# Nanobody variants against the protease Prp

The target was the ribosomal processing cysteine protease Prp from Eubacteriales.

Target sequence: MIKAVFAVKGEKFIGFTVKGHSGYAESGNDIICAGVSSALMLTVNTITDFFSVAADMDIRPDNEGYAKFRLKAPYVDDACTMIKSFYTHLTILEEEYGHIDVRTEQC

Starting nanobody, numbered sequentially along its chain: QWQLVESGGGLVQAGGSLRLSCTASGFTISNYWMGWYRQTAGNEREWVAFISLGGSTLYADSVKGRFTISRDNAKNTVYLQMNSLKPEDTAVYYCATYSVDNIFEASWGQGTPVTVSS

Predicted starting complex, target first:
């Protein structure tokens, strides 16, 4: 089960924490894990390389797997929209395939 | 086969500087996220610094303003410039890259030990 929690401040998506493994298939054959990882990397690369927005990141590949990404203030609309797009993408994967639990948290 | 080899660690006095190097073979570093981690005995590896595909850099709060990650694509090498070193920076430092299809499956180097004496 992959658990994804999106940090929301008002209506702005400002970050996320993604952890765990899908349990769908063996490592290297897990399309759920690959889909989540690919979308996460696209999201972070777009924000950091194209929007040049300040953020914090913590990725811990050991044990259960853990990735945290959080924008720094001020919360630029383009970056927040990209994170919301990632959230929407994961809700679609959750609906179609399961093995993902997607939530939001007000902060 | 992908390989990462760290070097440049050693013993240094507090307030001193070191530059760590991580040379990759079997892949092109500019196509992947590259990072530095550190580990003390009995603890999990702690993230230190990250460089994105486009060259953007992120740092852990504990090292901001003191450490700089950079890369030299011609040498296929990532660096960690460590300035104003403190005894709490004592650790084994690891270079890492991340799988595109699973960000939780990192490839690691063997590590290079850094000791900062007070």
């Amino acid at each position: 089960m992959i658990k994804a929690v999106f940090a929301v401040k008002g209506e702005k998506f400002i970050g996320f924490t993604v952890k765990g493994h899908s349990g769908y298939a063996e490592s290297g054959n897990d399309i759920i894990c690959a889909g989540v990882s690919s979308a996460l990397m696209l999201t972070v690369n777009t924000i950091t390389d194209f929007f040049s927005v300040a953020a914090d990141m913590d990725i811990r590949p050991d044990n259960e797997g853990y990735a945290k990404f959080r924008l720094k203030a001020p919360y630029v609309d383009d970056a927040c929209t990209m994170i919301k797009s990632f959230y929407t993408h994961l809700t679609i994967l959750e609906e179609e395939y399961g093995h993902i639990d997607v939530r939001t948290e007000q902060c | 086969q992908w390989q990462l080899v760290e070097s440049g660690g050693g013993l240094v006095q507090a307030g001193g500087s070191l530059r760590l190097s991580c040379t990759a073979s079997g892949f092109t570093i500019s196509n992947y996220w590259m990072g530095w981690y550190r580990q003390t005995a009995g603890n999990e590896r702690e993230w230190v610094a990250f460089i994105s595909l486009g060259g953007s850099t992120l740092y852990a709060d504990s090292v901001k303003g003191r450490f700089t990650i950079s890369r030299d694509n011609a040498k296929n090498t990532v660096y960690l410039q460590m300035n104003s070193l403190k005894p709490e920076d004592t650790a084994v430092y690891y270079c890492a890259t991340y799988s595109v299809d699973n960000i939780f499956e990192a490839s690691w180097g063997q590590g290079t030990p850094v000791t900062v004496s007070s």

All structures and outcomes here came from a predictive model, and real binding may differ.

## 1. G54T and S99V

With G54T and S99V, predicted affinity went sharply down. In the starting design, our first template, Gly54 in CDR2 hydrogen-bonded through its backbone to target Asp49, while Ser99 in CDR3 only grazed target Met41. The variant could not be placed reliably on the target, so there were no new contacts to compare. A branched threonine may have disturbed a turn suited to glycine, but either substitution could have been responsible. Neither was kept.

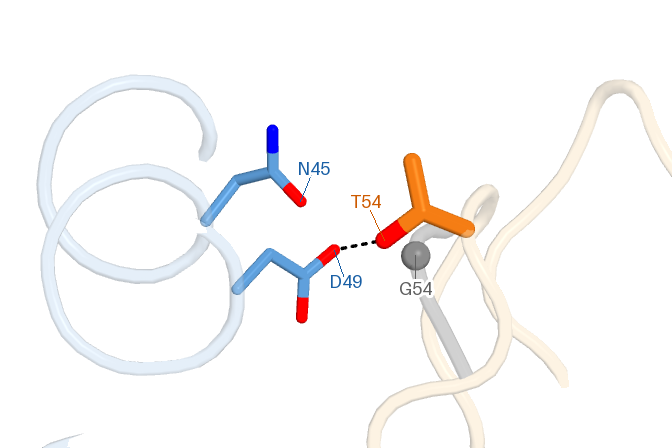
G54T is shown with the old side chain in gray, the new one in orange, and target Asn45 and Asp49 in blue. Dashes in these pictures mark polar contacts in a single prediction; the text follows the consensus of the predictions, so the two can differ.

## 2. S56G, V100Y and N102E

In the S56G, V100Y and N102E variant, predicted recognition of the target was about the same. Binder Gly56 gave up serine's contacts with target Thr48 but bonded to target Asp49 through its backbone. In CDR3, the larger Tyr100 settled against target Met41, while Glu102 lost asparagine's packing against target Cys33. Gains and losses may have cancelled, and the template stayed.

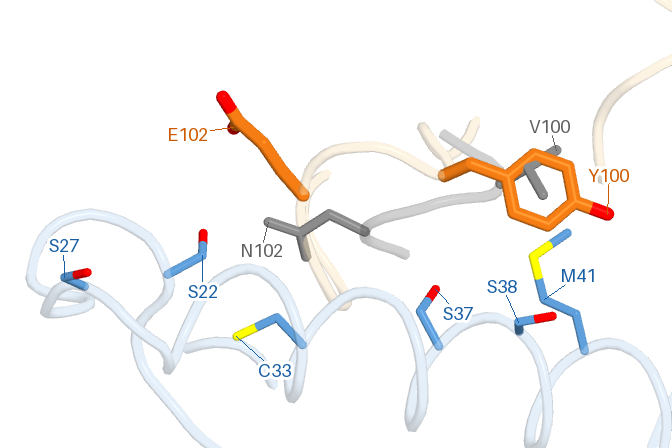
V100Y and N102E are shown with target Ser22, Cys33, Ser38 and Met41.

## 3. W33V, S56N and D101W

This step tried W33V, S56N and D101W, and binding dropped, according to the model. Trp33 in CDR1 had lain across target Leu40, Met41, Val44 and Ile59 and hydrogen-bonded to target Asn45. Valine reached only Met41. Binder Asn56 kept hold of target Thr48, but binder Trp101 lost the backbone bond to target Ala34. Uncovering the hydrophobic patch was a likely cost, though not tested alone, and the variant was set aside.

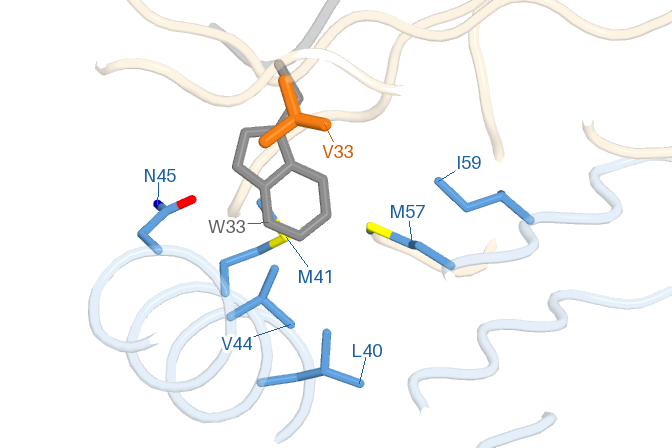
W33V is shown with target Leu40, Met41, Val44, Asn45, Met57 and Ile59.

## 4. S52L and D101T

Following S52L and D101T, the binder was expected to bind more tightly. In CDR2, Leu52 traded serine's hydrogen bond to target Asp49 for packing against Thr48 on the same helix. Binder Thr101 still rested on target Ala34, without the earlier backbone bond, and binder Val100 gained a backbone bond to target Ser38.

Why might that trade have paid? An exposed hydrogen bond competes with water, so burying nonpolar surface may have been worth more. The credit belonged to the pair, and both entered the template.

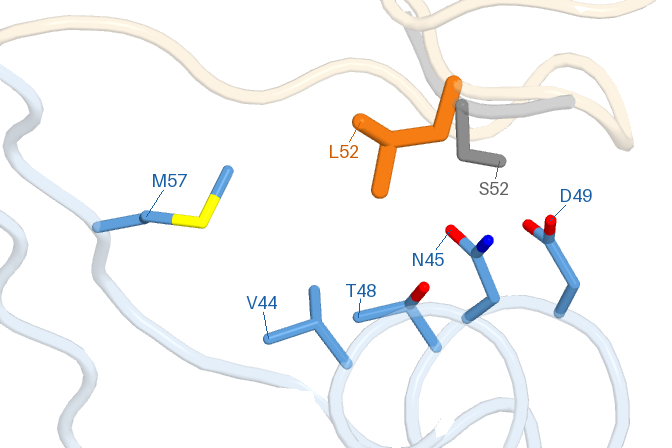
S52L is shown with target Val44, Thr48, Asp49 and Met57.

## 5. S56R and Y98K

For S56R and Y98K, the affinity prediction was far down. Binder Tyr98 had packed against target Met41, Ile59 and Pro61, whereas lysine merely brushed the proline. Binder Arg56 left target Thr48 and Asp49 for Ala55. The nanobody framework also lost the bond from Tyr37 to the backbone of target Ile59, and the salt bridge from Arg45 to target Asp62. A charge probably suited the nonpolar surroundings of position 98 poorly. The template was unchanged.

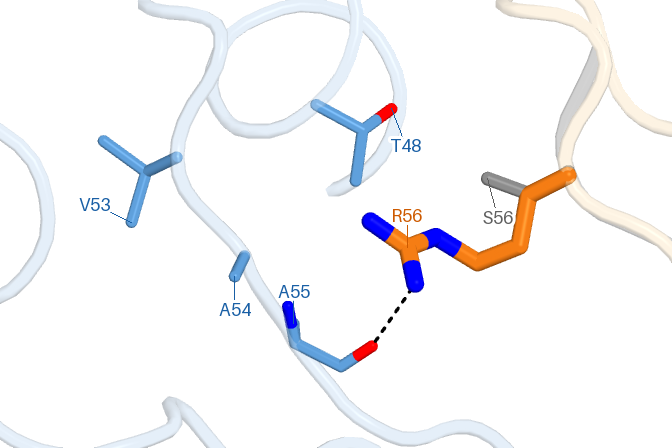
S56R is shown with target Thr48, Val53, Ala54 and Ala55, with the old binder laid onto the new pose.

## 6. Y98R and I103V

In the Y98R and I103V variant, modelled recognition was poorer. Binder Arg98, like lysine before it, made only glancing contacts where the ring had packed. Binder Val103 kept the backbone bond to target Ser37 but, being a carbon shorter, no longer reached target Leu40. Binder Arg45 again lost target Asp62. Both substitutions thinned the hydrophobic packing, which plausibly explained the decline, and neither was carried forward.

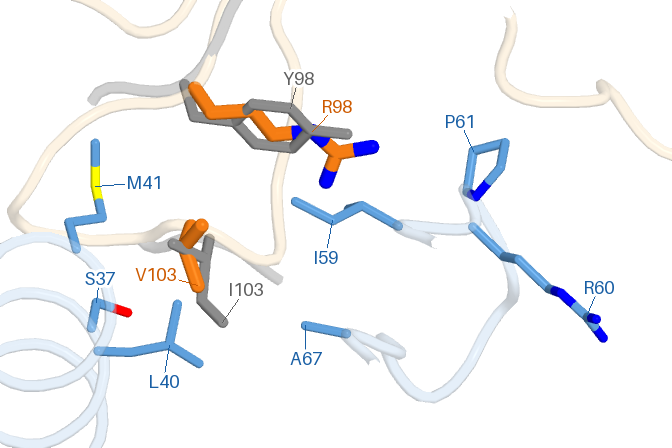
I103V and Y98R are shown with target Ser37, Leu40, Met41, Ile59 and Pro61.

## 7. G54D and T101I

Next came G54D and T101I, and computed binding fell. Binder Asp54 retained the backbone bond to target Asp49 but brought a negative charge up against it, and nearby binder Ser56 lost its hydrogen bonds to the target. Binder Ile101 sat on target Ala34 much as threonine had. Repulsion was the more visible explanation, although a cost from isoleucine could not be excluded. The template stood.

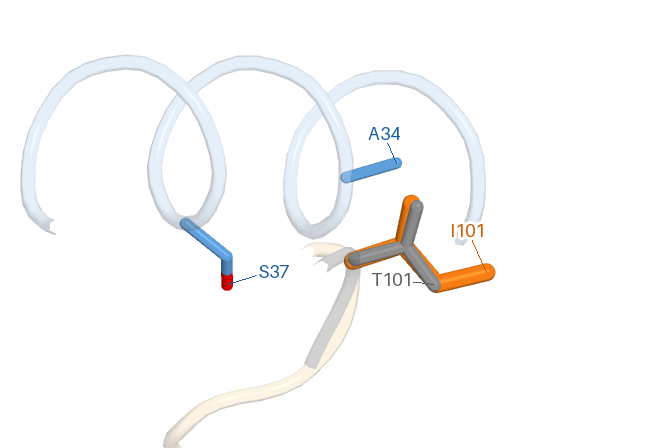
T101I is shown with target Ala34 and Ser37.

## 8. T101L and N102F

After T101L and N102F, the nanobody was predicted to hold the target less tightly. Binder Leu101 stayed on target Ala34 and even added a backbone bond to target Ser37. However, binder Phe102 lost the packing against target Cys33, and binder Phe104 exchanged target Ile2 and Cys33 for Tyr66 and Ala67. The added bulk may have unsettled this stretch of CDR3, and the pair was dropped.

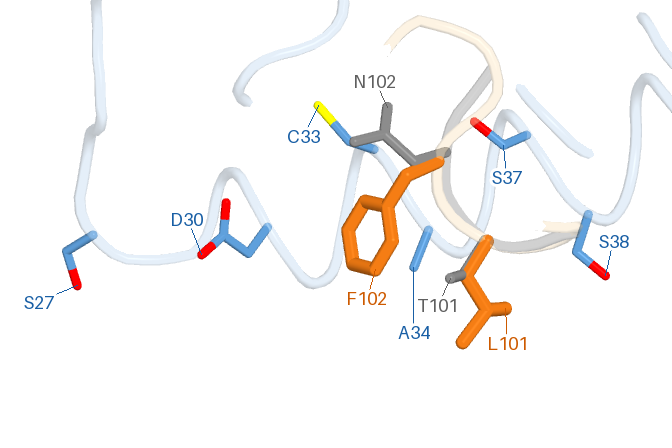
T101L and N102F are shown with target Asp30, Cys33, Ala34 and Ser37.

## 9. I29V, F50I and L58F

With I29V, F50I and L58F, predicted affinity went up. Binder Leu58 had packed only against target Met57, whereas phenylalanine spread over target Thr48, Ala55, Asp56 and Met57, spanning helix and strand. Binder Ile50 touched target Met57 and Ile59 more lightly than the old ring had, and binder position 29 made no lasting contact in either form. The broad face of Phe58 was the likeliest source of the gain, but all three came together and all joined the template.

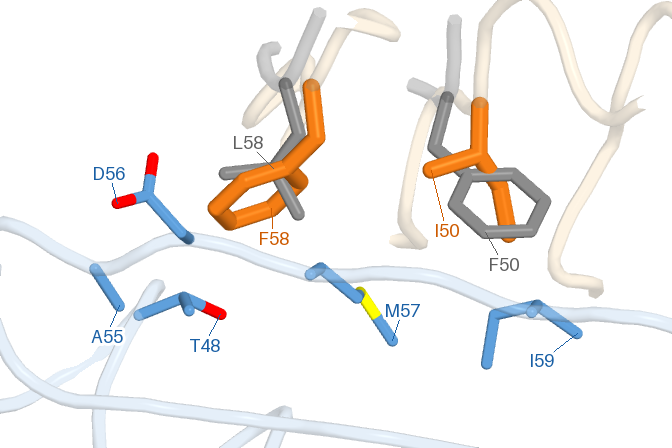
L58F and F50I are shown with target Thr48, Ala55, Asp56, Met57 and Ile59.

## 10. N102S and A106V

In the N102S and A106V variant, recognition was predicted to be poorer. The shorter binder Ser102 only skimmed target Cys33, where asparagine had packed, and binder position 106 had no steady contact before or after. Looser packing may have mattered, yet the same contact had vanished in step 2 without a net penalty, so the explanation was incomplete. The template was retained.

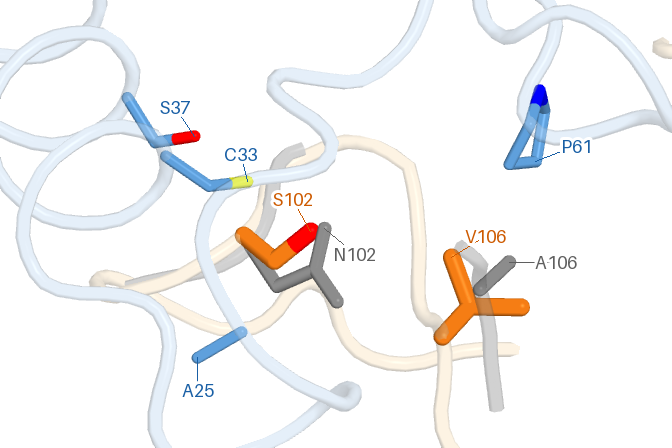
N102S and A106V are shown with target Ala25, Cys33, Ser37 and Pro61.

## 11. F58L, V100Y and T101D

When F58L, V100Y and T101D were tried, binding weakened in the model. Binder Leu58 retreated to target Met57 alone. Binder Tyr100 made the same contacts as valine, and binder Asp101 recovered its backbone bond to target Ala34, while binder Phe104 lost target Ile2 and Cys33. The result fitted the idea that a ring at position 58 was valuable, without isolating it. None of these was kept.

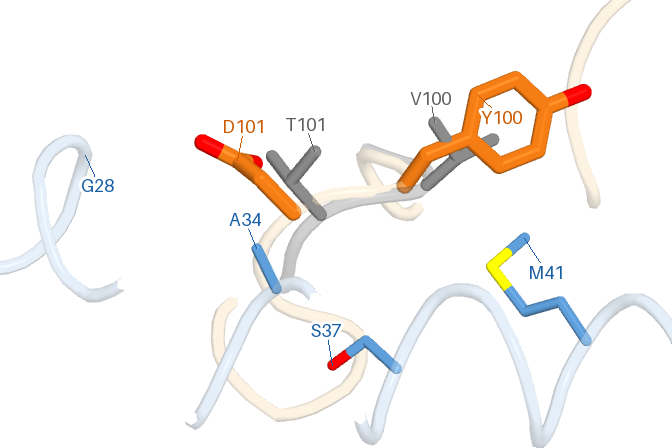
V100Y and T101D are shown with target Gly28, Ala34, Ser37 and Met41.

## 12. W33F, G54D and G55K

Following W33F, G54D and G55K, the binder was expected to bind far less tightly. No dependable arrangement of the complex emerged, leaving only the old contacts to reason from. Phenylalanine lacked the ring NH with which binder Trp33 could bond to target Asn45, and binder Asp54 again risked repelling target Asp49. Binder Gly55 had made no stable contact, though its flexibility may have served the loop. The template stayed as it was.

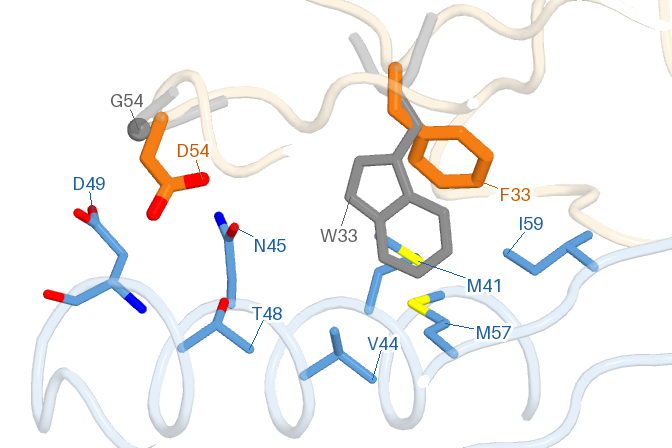
W33F and G54D are shown with target Met41, Val44, Asn45, Asp49 and Met57.

## 13. S56Q and Y98W

For S56Q and Y98W, the affinity prediction moved up. Binder Gln56 packed against target Thr48, which serine had only grazed in this template. Binder Trp98 lay on target Ile59, as tyrosine had. Elsewhere, binder Ala106 gained target Pro61 and binder Ile103 lost target Leu40. Glutamine's reach or tryptophan's larger surface could have helped, but the contacts did not settle which. This variant became the template.

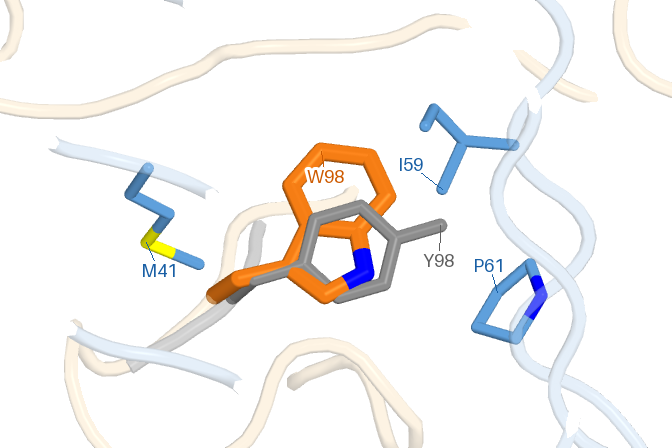
Y98W is shown with target Met41, Ile59 and Pro61.

## 14. Q56T and T101V

In the Q56T and T101V variant, computed recognition remained much the same. Binder Thr56 still packed against target Thr48 and added a hydrogen bond to its backbone. Binder Val101, close to threonine in shape, remained on target Ala34, suggesting that the hydroxyl at position 101 was dispensable. With no clear gain, the template did not change.

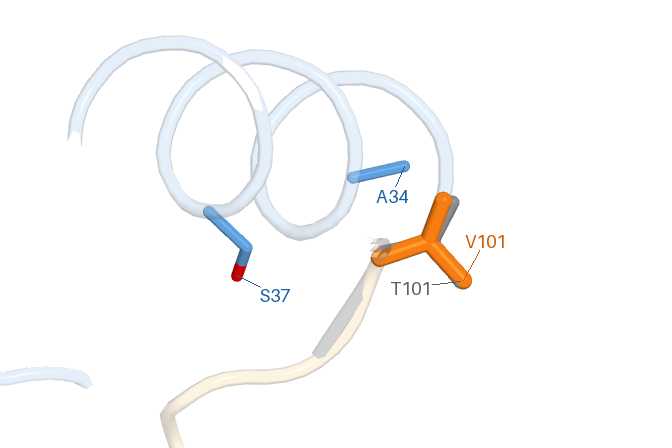
T101V is shown with target Ala34 and Ser37.

## 15. I50Y, L53T and A106L

This step tried I50Y, L53T and A106L, and modelled binding held steady. Binder Tyr50 packed against target Met57 and Ile59 and bonded to the latter's backbone. Binder Thr53 swapped packing against target Asn45 for a hydrogen bond to target Asp49, and binder Leu106 stayed on target Pro61. Meanwhile, binder Phe104 lost target Ile2, Val18 and Cys33, perhaps offsetting the gains. The substitutions were not adopted.

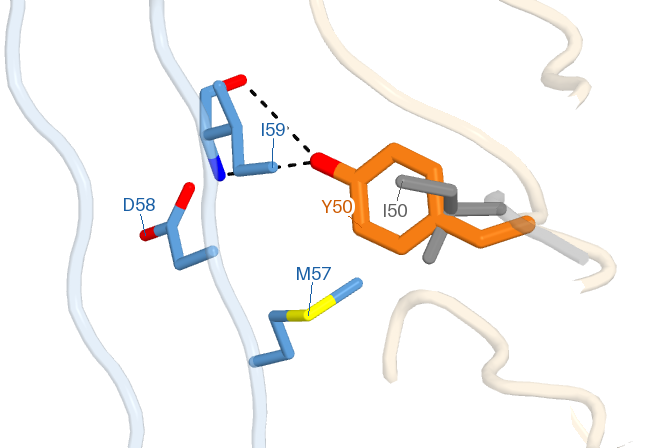
I50Y is shown with target Met57, Asp58 and Ile59.

## 16. W98F and T101S

After W98F and T101S, the nanobody was predicted to bind about as tightly as the template. Binder Phe98 covered target Ile59 and Pro61, and binder Ser101 kept target Ala34, although binder Phe104 lost target Lys19. A smaller aromatic ring and another compact side chain apparently sufficed at these positions. The template kept Trp98 and Thr101.

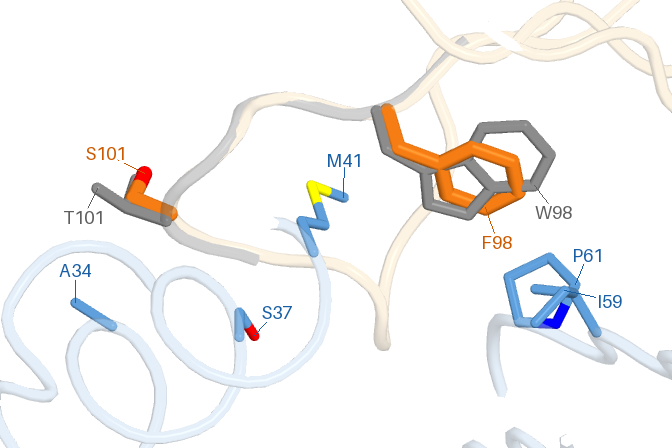
W98F and T101S are shown with target Ala34, Met41, Ile59 and Pro61.

## 17. L52V, L53P and E105T

With L52V, L53P and E105T, predicted affinity was essentially flat. Binder Val52 kept target Thr48 but lost target Met57, against which binder Ile50 now packed, possibly in compensation. Binder Pro53 preserved the contact with target Asn45, and binder position 105 remained marginal. Binder Asn102 came away from target Cys33 without an evident net cost. The template carried on unchanged.

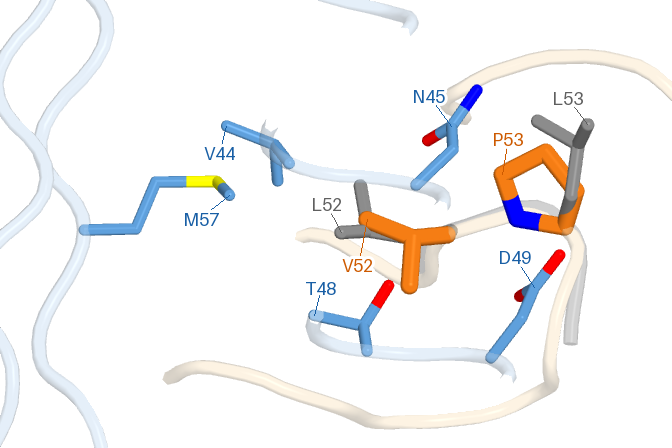
L52V and L53P are shown with target Asn45, Thr48, Asp49 and Met57.

## 18. L52F and S99T

In the L52F and S99T variant, predicted recognition was poorer. Binder Phe52 added target Val44 to leucine's contacts, but binder Phe58 lost its packing against target Met57. Binder Thr99, like serine, scarcely met target Met41. The two rings may have competed for room, although an effect of threonine on CDR3 remained possible. The variant was not kept.

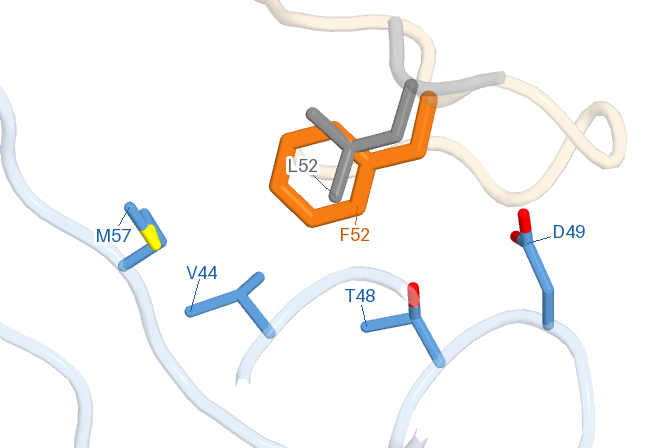
L52F is shown with target Val44, Thr48, Asp49 and Met57.

## The best design and what the predictions favored

The template from step 13 ranked highest in the series, with predicted binding far better than that of the start. It carried I29V, F50I, S52L, S56Q, L58F, Y98W and D101T.

Final sequence: QWQLVESGGGLVQAGGSLRLSCTASGFTVSNYWMGWYRQTAGNEREWVAIILLGGQTFYADSVKGRFTISRDNAKNTVYLQMNSLKPEDTAVYYCATWSVTNIFEASWGQGTPVTVSS

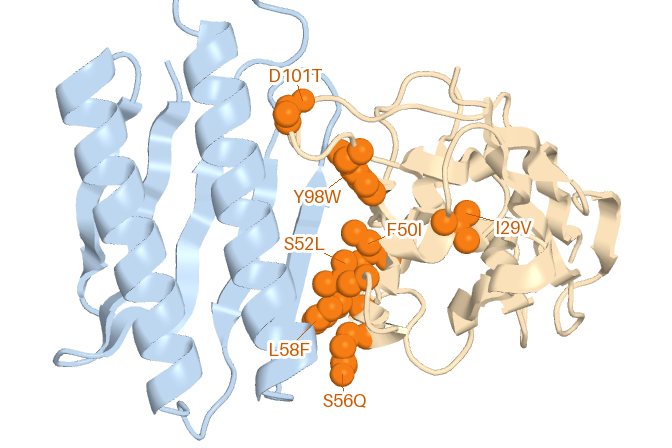
The whole final complex is shown with the target in pale blue, the binder in pale orange, and the side chains that differ from the start as orange spheres.

So what did Prp want from a binder? Every step combined substitutions, so each preference remained an inference. Broadly, the predictions favored hydrophobic cover over the target helix from Leu40 to Thr48 and the neighboring strand bearing Met57 and Ile59. On the binder, that meant tryptophan at 33, with its bond to target Asn45, phenylalanine at 58, an aromatic ring at 98, and a moderate aliphatic side chain such as leucine or valine at 52. Glutamine or threonine at 56 served against target Thr48, and glycine was favored at 54, beside target Asp49.

In CDR3, the predictions favored a compact, uncharged residue at 101 against target Ala34, along with Asn102 and Ile103. The backbones of binder Val100 and Ile103 bonded to target Ser38 and Ser37, respectively. Binder Phe104 and the framework's Tyr37, Arg45 and Trp47 also carried the interface, though they were never varied, while binder positions 50 and 53 accepted quite different side chains.

The predictions went against binders with a smaller residue at 33, a positive charge at 98, aspartate or threonine at 54, or a branched residue at 99. They also disfavored added bulk at 101 and an aromatic ring at 52 alongside Phe58.